# Fitting a nanobody to a bacterial response regulator

A protein surface that mixes exposed hydrophobic side chains with charged ones sets a binder two tasks. It must cover the nonpolar groups closely, and it must do so without stranding a charge away from water or an opposite charge. Here such a surface belongs to a response regulator from a bacterial two-component system, and the binder is a 115-residue nanobody.

Target sequence: MITAKILIVEDEPAIADNLAALLTAKGHKAATCCEGAEGVERARKENFDLILLDVMLPRMSGFDVCKMLRSDPKTTKIKIIMVTGLGRMGDVEEAFRAGADDYLIKPFDSARLFKKIEKVLATP

Starting nanobody: EVQLVESGGGLVQAGESLRLSCAASGSTASAFLMGWYRQPPGKQREGVAAIFKLDHIAYAESVKGRFAISKANAKNTVYLQMNSLRPEDTAVYYCKVAEIYRDYWGQGTQVTVSS

Residues are numbered sequentially along each chain, without an antibody numbering scheme. All structures and outcomes here are computed, with binding judged from models of the complex and never measured.

In the starting model, the target's Met89, Val92 and Phe96 offer a nonpolar helical face, interrupted by Glu93 and Arg97. The nanobody covers this face with CDR1, CDR2 and framework Tyr37, while CDR3 meets the two charges. CDR2 also reaches the target's Asp101, Tyr103, Lys119 and Val120. Each round alters the best design so far, called the template, and is compared with it.

## Round 1: Lys53Tyr

Once Lys53Tyr is made, the binder is predicted to grip the target far more loosely than the template does. Lys53, in CDR2, lays its hydrocarbon stem against the target's Phe96 and forms a salt bridge with Asp101. Tyrosine is bulkier and neutral, and either property may matter, but the variant yields no reliable model to inspect. The template is unchanged.

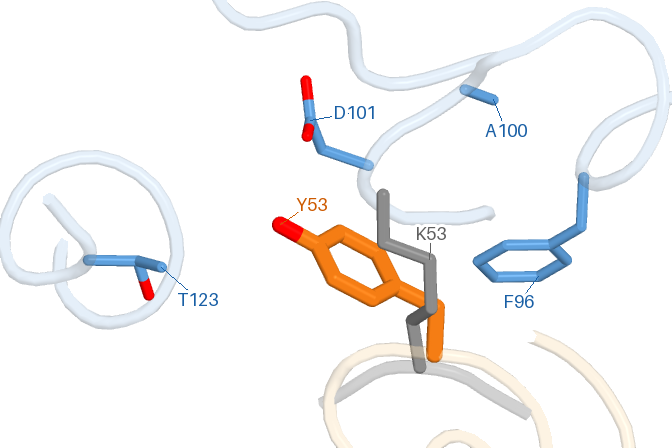
Lys53Tyr, laid onto the earlier design's pose near target Phe96, Ala100 and Asp101, with the old side chain gray, the new one orange and target residues blue. Dashes in these pictures mark polar contacts in a single prediction; only those that persist from model to model count as bonds in the text.

## Round 2: Lys53Gln

Should Lys53Gln be made, recognition of the target is expected to deteriorate sharply. Glutamine still lies against the target's Phe96, but the salt bridge to Asp101 disappears, and the binder's His56 loses touch with Phe96. Since even a slender neutral residue fares badly, charge probably matters here. Lys53 stays.

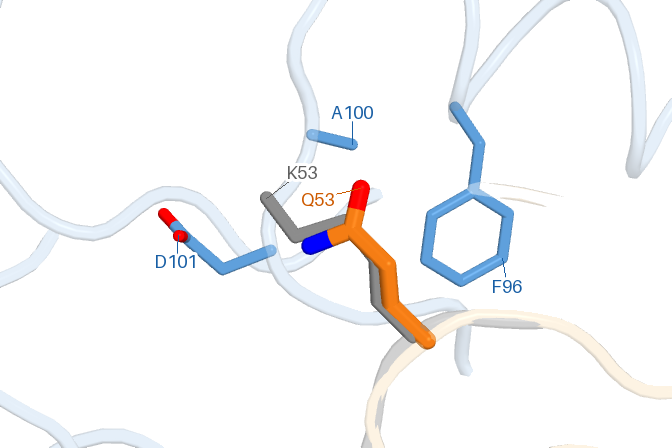
Lys53Gln beside target Phe96, Ala100 and Asp101.

## Round 3: Phe32Leu+Ala98Arg

In the Phe32Leu+Ala98Arg variant, the modelled interaction is greatly weakened. Phe32 in CDR1 normally covers the target's Glu93, Phe96 and Arg97, while Ala98 in CDR3 only grazes Arg97. Leucine may cover too little, or the new arginine may repel Arg97. No dependable pose emerges, the two effects cannot be separated, and both substitutions are dropped.

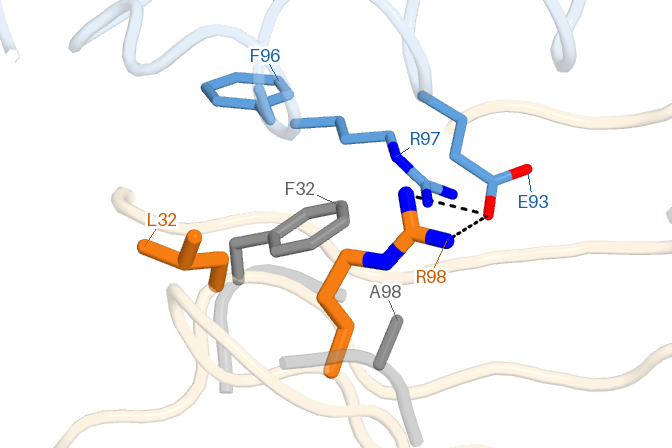
Phe32Leu+Ala98Arg with target Glu93, Phe96 and Arg97.

## Round 4: Thr28Leu+Tyr101Gly

Once Thr28Leu+Tyr101Gly is made, the predicted grip is tighter than the template's. Neither position, in CDR1 and CDR3 respectively, touches the target consistently before or after. Elsewhere, the binder's Ala58 gains contact with the target's Val92, Phe32 leaves Glu93, and Glu99 and Ile100 lose their backbone hydrogen bonds to Arg97.

These shifts do not readily explain the gain. Glycine may let CDR3 settle differently, but neither substitution can be credited alone. The pair is carried forward in the new template.

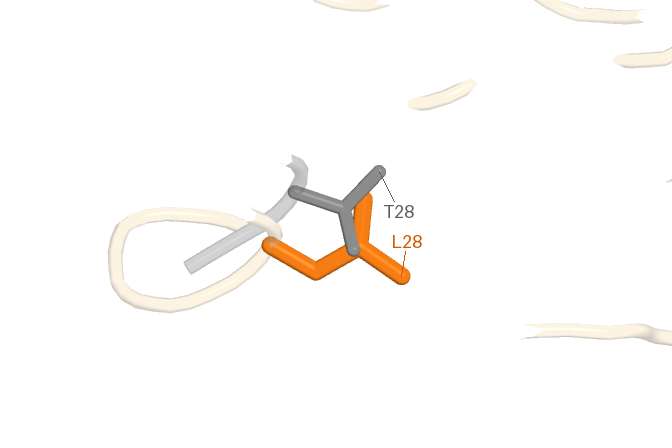
Thr28Leu, with no target residue close enough to be drawn.

## Round 5: Lys53Arg

Should Lys53Arg be made, predicted recognition continues essentially unaltered. Arginine keeps the contact with the target's Phe96 but shows no salt bridge to Asp101. That particular bond therefore seems dispensable, and a long, positive side chain near the acidic group may be enough. With nothing gained, the template keeps lysine.

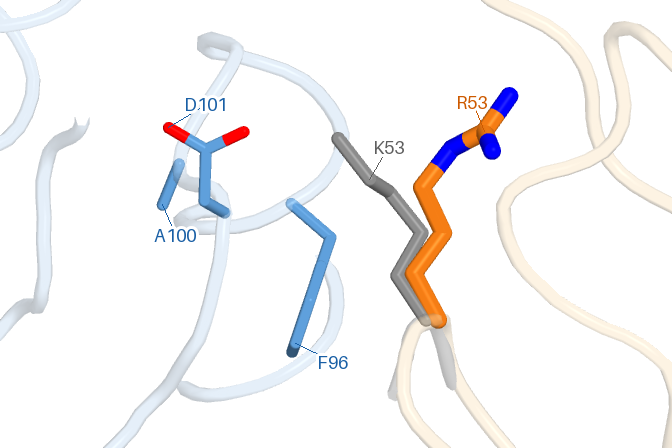
Lys53Arg near target Phe96, Ala100 and Asp101.

## Round 6: Leu54Ile

In the Leu54Ile variant, the computed interaction is much weaker. In the template, this CDR2 leucine nestles against the target's Asp102, Lys119 and Val120, and makes a backbone hydrogen bond to Lys119. Isoleucine holds on to Lys119 alone, and the binder's His56 loses its hydrogen bond to the backbone of target Tyr103. The two isomers branch at different carbons, so shape is the likely cause. Leucine is retained.

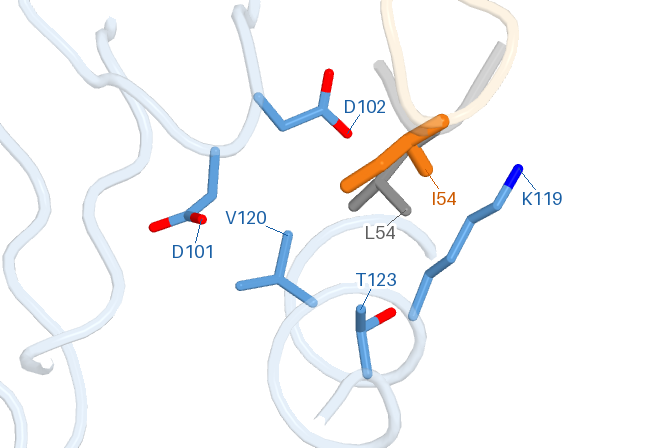
Leu54Ile among target Asp102, Lys119 and Val120.

## Round 7: Asp55Tyr

Once Asp55Tyr is made, the binder is expected to hold the target far more loosely. Asp55, in CDR2, only brushes the target's Lys119, and tyrosine finds no lasting contact. So small a change in contacts does not explain the loss, although aspartate might support the loop's turn or attract the lysine from a distance. The substitution is discarded.

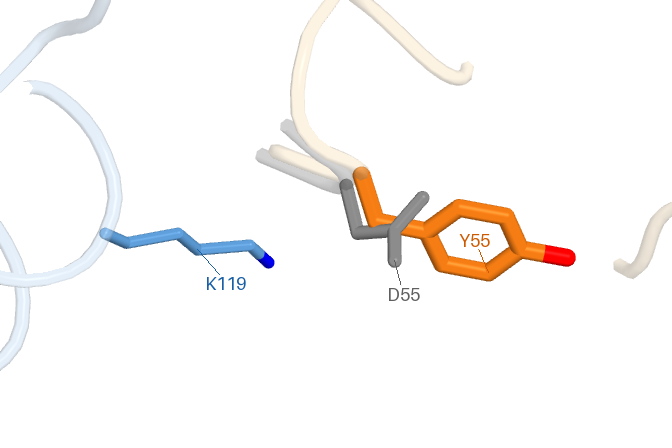
Asp55Tyr near target Lys119.

## Round 8: Leu33Arg+Asp55Ile

Should Leu33Arg+Asp55Ile be made, modelled recognition deteriorates severely. Leu33 in CDR1 rests against the target's Glu93, which could in principle pair with an arginine, but the variant cannot be placed on the target with confidence. Crowding at position 33 is possible. So is a second penalty for removing Asp55, and the pair cannot distinguish them. Neither is kept.

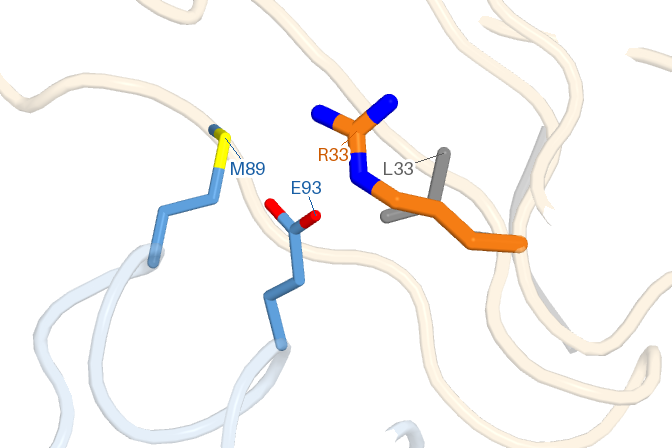
Leu33Arg with target Met89 and Glu93.

## Round 9: Asp103Leu

In the Asp103Leu variant, the predicted interaction is greatly weakened. The binder's Asp103, in CDR3, forms a salt bridge with the target's Arg97 while lying close to the like charge of Glu93. Leucine removes both attraction and repulsion and makes no stable contact of its own. The attraction apparently counts for more, and aspartate stays.

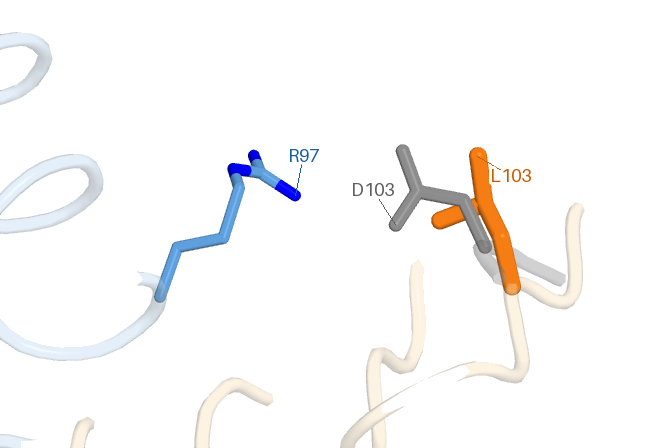
The binder's Asp103Leu beside target Arg97.

## Round 10: Phe32Lys+Lys53Tyr

Once Phe32Lys+Lys53Tyr is made, the computed grip is far looser than the template's. Lys32 still touches the target's Phe96 and hydrogen bonds to the backbone of Asp101, but gives up Arg97. Tyr53 spreads across Val92, Phe96 and the stretch from Ala100 to Tyr103, bonding to the backbone of Phe96 and Ala100. The binder's Asp55 also gains a salt bridge to target Lys116.

Against this, position 53 loses its salt bridge, Phe52 leaves the target's Phe96, and Leu54 loses its Asp102 contact and its backbone bond to Lys119. The new contacts seem to come at the expense of better ones, and the template stands.

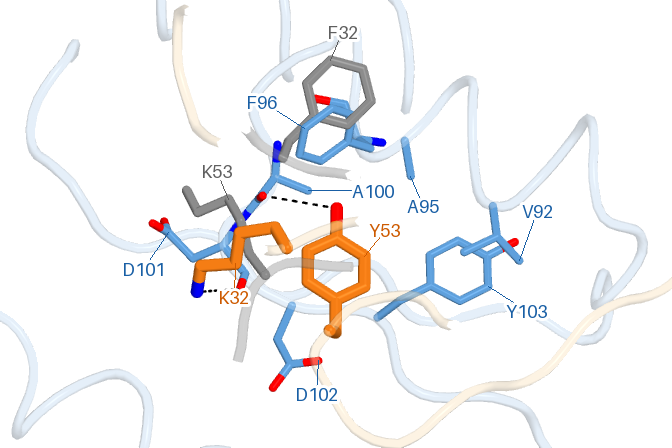
Phe32Lys+Lys53Tyr with target Val92, Phe96, Ala100, Asp101, Asp102 and Tyr103.

## Round 11: Lys53His

Should Lys53His be made, recognition is predicted to fall off steeply. Histidine touches the target's Phe96 but makes no salt bridge to Asp101, and the binder's Ala58 slips away from Val92. Histidine is shorter than lysine and mostly neutral at physiological pH, which fits a preference for a long cation. Lys53 remains.

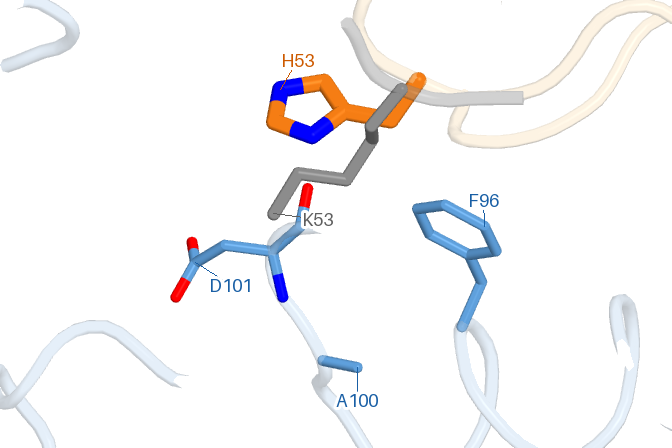
Lys53His beside target Phe96, Ala100 and Asp101.

## Round 12: His56Tyr

In the His56Tyr variant, the modelled interaction is strengthened. His56, in CDR2, lies against the target's Phe96 and Tyr103 and hydrogen bonds to the Tyr103 backbone. Tyrosine gives up that bond but keeps both aromatic neighbors and extends to Val92. Fuller coverage of this nonpolar patch plausibly outweighs the lost polar contact. The variant becomes the template.

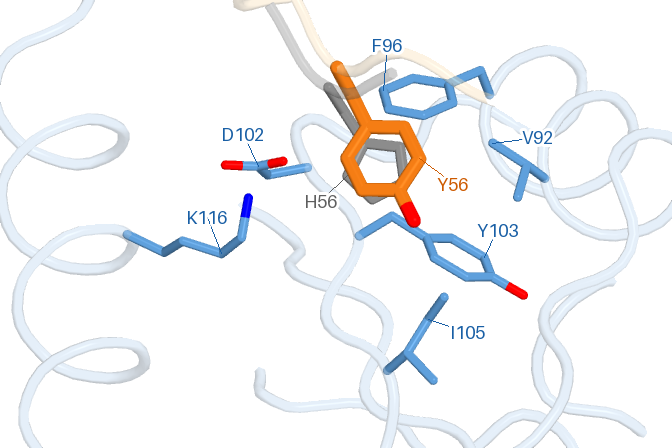
His56Tyr among target Val92, Phe96 and Tyr103.

## Round 13: Leu54Asp

Once Leu54Asp is made, the binder is predicted to grip far more loosely. Aspartate abandons leucine's contacts with the target's Lys119 and Val120 and brings a negative charge close to Asp102. The binder's Lys53 loses its salt bridge, and Tyr56 trades the target's Phe96 and Tyr103 for Ile105. Repulsion and lost packing probably displace CDR2, which new contacts at the binder's Phe32 and Ala50 do not offset. The template is kept.

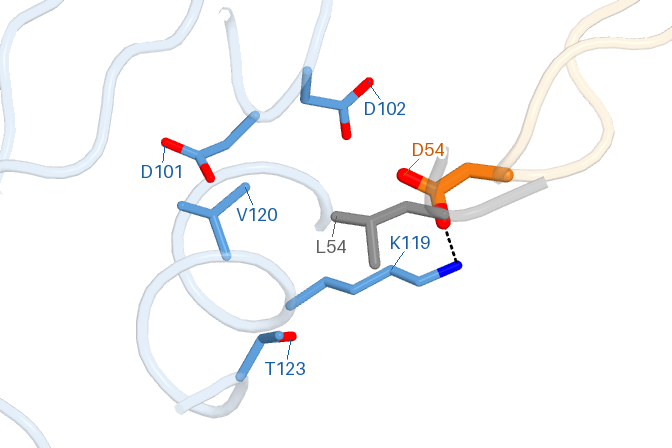
Leu54Asp with target Asp101, Asp102, Lys119 and Val120.

## Round 14: Leu54Phe

Should Leu54Phe be made, computed recognition deteriorates sharply. Phenylalanine preserves the packing against the target's Lys119 and Val120, along with the backbone hydrogen bond, and exchanges Asp102 for Asp101 and Thr123. These contacts alone do not explain so large a loss. Taken with isoleucine and aspartate, the result suggests a site that needs leucine's size and shape as well as its hydrophobicity. Leu54 stays.

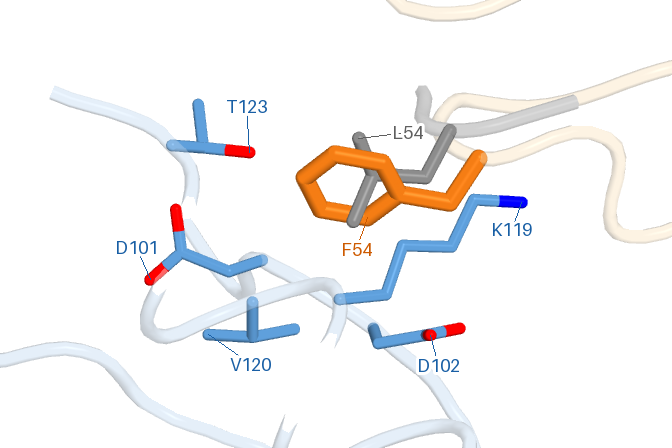
Leu54Phe with target Asp101, Asp102, Lys119, Val120 and Thr123.

## Round 15: Phe52Trp+Tyr56Ile

In the Phe52Trp+Tyr56Ile variant, the predicted interaction is severely weakened. The template's two CDR2 rings share the target's Val92 and Phe96, with Phe52 also touching Glu93 and Tyr56 touching Tyr103. Tryptophan may crowd this surface, or isoleucine may leave it partly bare. The modelled pose is too uncertain to say, and both substitutions are set aside.

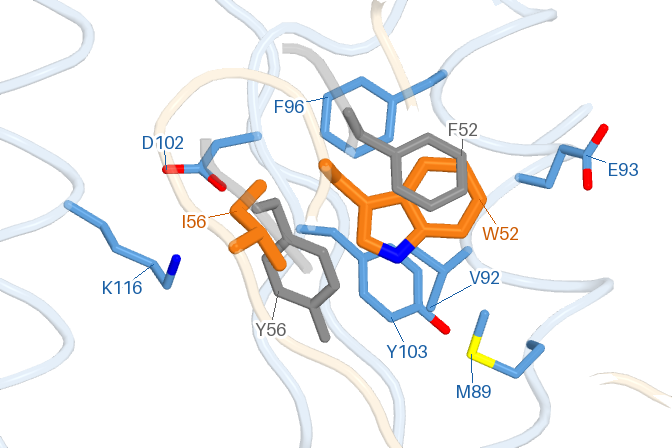
Phe52Trp+Tyr56Ile with target Val92, Glu93, Phe96 and Tyr103.

## Round 16: Leu28Thr+Gly101Asn

Once Leu28Thr+Gly101Asn is made, the binder is expected to grip about as tightly as the template does. Both positions remain clear of the target, yet the contacts lost in round 4 return: the binder's Phe32 meets Glu93, and Glu99 and Ile100 make backbone hydrogen bonds to Arg97. Those contacts appear to count for little, and Leu28 and Gly101 are not uniquely suitable. The template nonetheless keeps both.

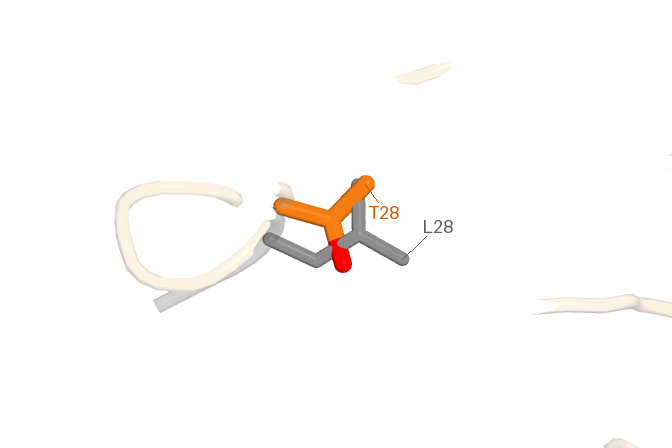
Leu28Thr, with no target residue near enough to be shown.

## Round 17: Tyr59Arg+Ala98Thr

Should Tyr59Arg+Ala98Thr be made, predicted recognition deteriorates, though less steeply than in the earlier losses. Tyr59 in CDR2 only skims the target's Met89, and arginine makes no persistent contact. At position 98, threonine grazes Arg97 just as alanine does. These marginal contacts do not account for the decline, and neither substitution is adopted.

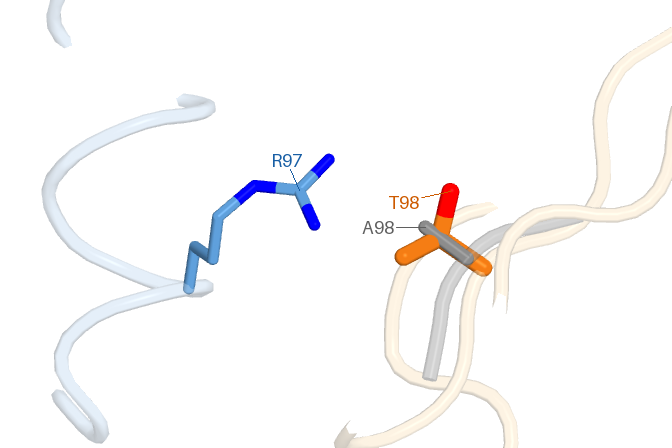
Ala98Thr near target Arg97.

## What the target asks of a binder

The best design is the round 12 template, Thr28Leu+His56Tyr+Tyr101Gly. It is predicted to bind better than the starting nanobody, and its interface is modelled with confidence.

Final nanobody: EVQLVESGGGLVQAGESLRLSCAASGSLASAFLMGWYRQPPGKQREGVAAIFKLDYIAYAESVKGRFAISKANAKNTVYLQMNSLRPEDTAVYYCKVAEIGRDYWGQGTQVTVSS

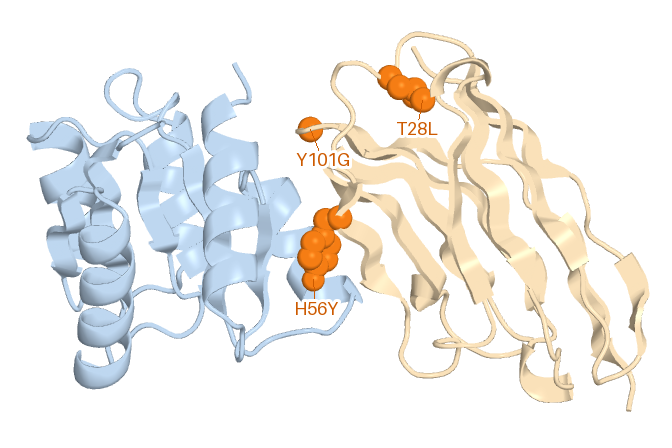
The final complex, with the target pale blue, the binder pale orange and side chains that differ from the start as orange spheres.

The predictions favor aromatic cover for the target's Val92, Phe96 and Tyr103. The binder's Phe32, Phe52 and Tyr56 supply it, with the clearest evidence for tyrosine over histidine at position 56. Beside them, position 53 calls for a long positive side chain, lysine or arginine, lying on the target's Phe96 near Asp101. Position 54 calls for leucine against the target's Lys119 and Val120.

The models also favor keeping the binder's Asp103 opposite the target's Arg97, and Asp55 despite its scant contact. Tyr37 and Lys96 of the binder pair with the target's Glu93, and Tyr37 and Ala58 cover Met89, although these positions are never varied. Binder positions 28 and 101 allow some latitude.

The substitutions to avoid, on these predictions, are neutral residues at position 53, an acidic, aromatic or β-branched residue at 54, and a hydrophobic replacement for the binder's Asp55 or Asp103. Extra contacts are no reason to accept a substitution if they unseat CDR2.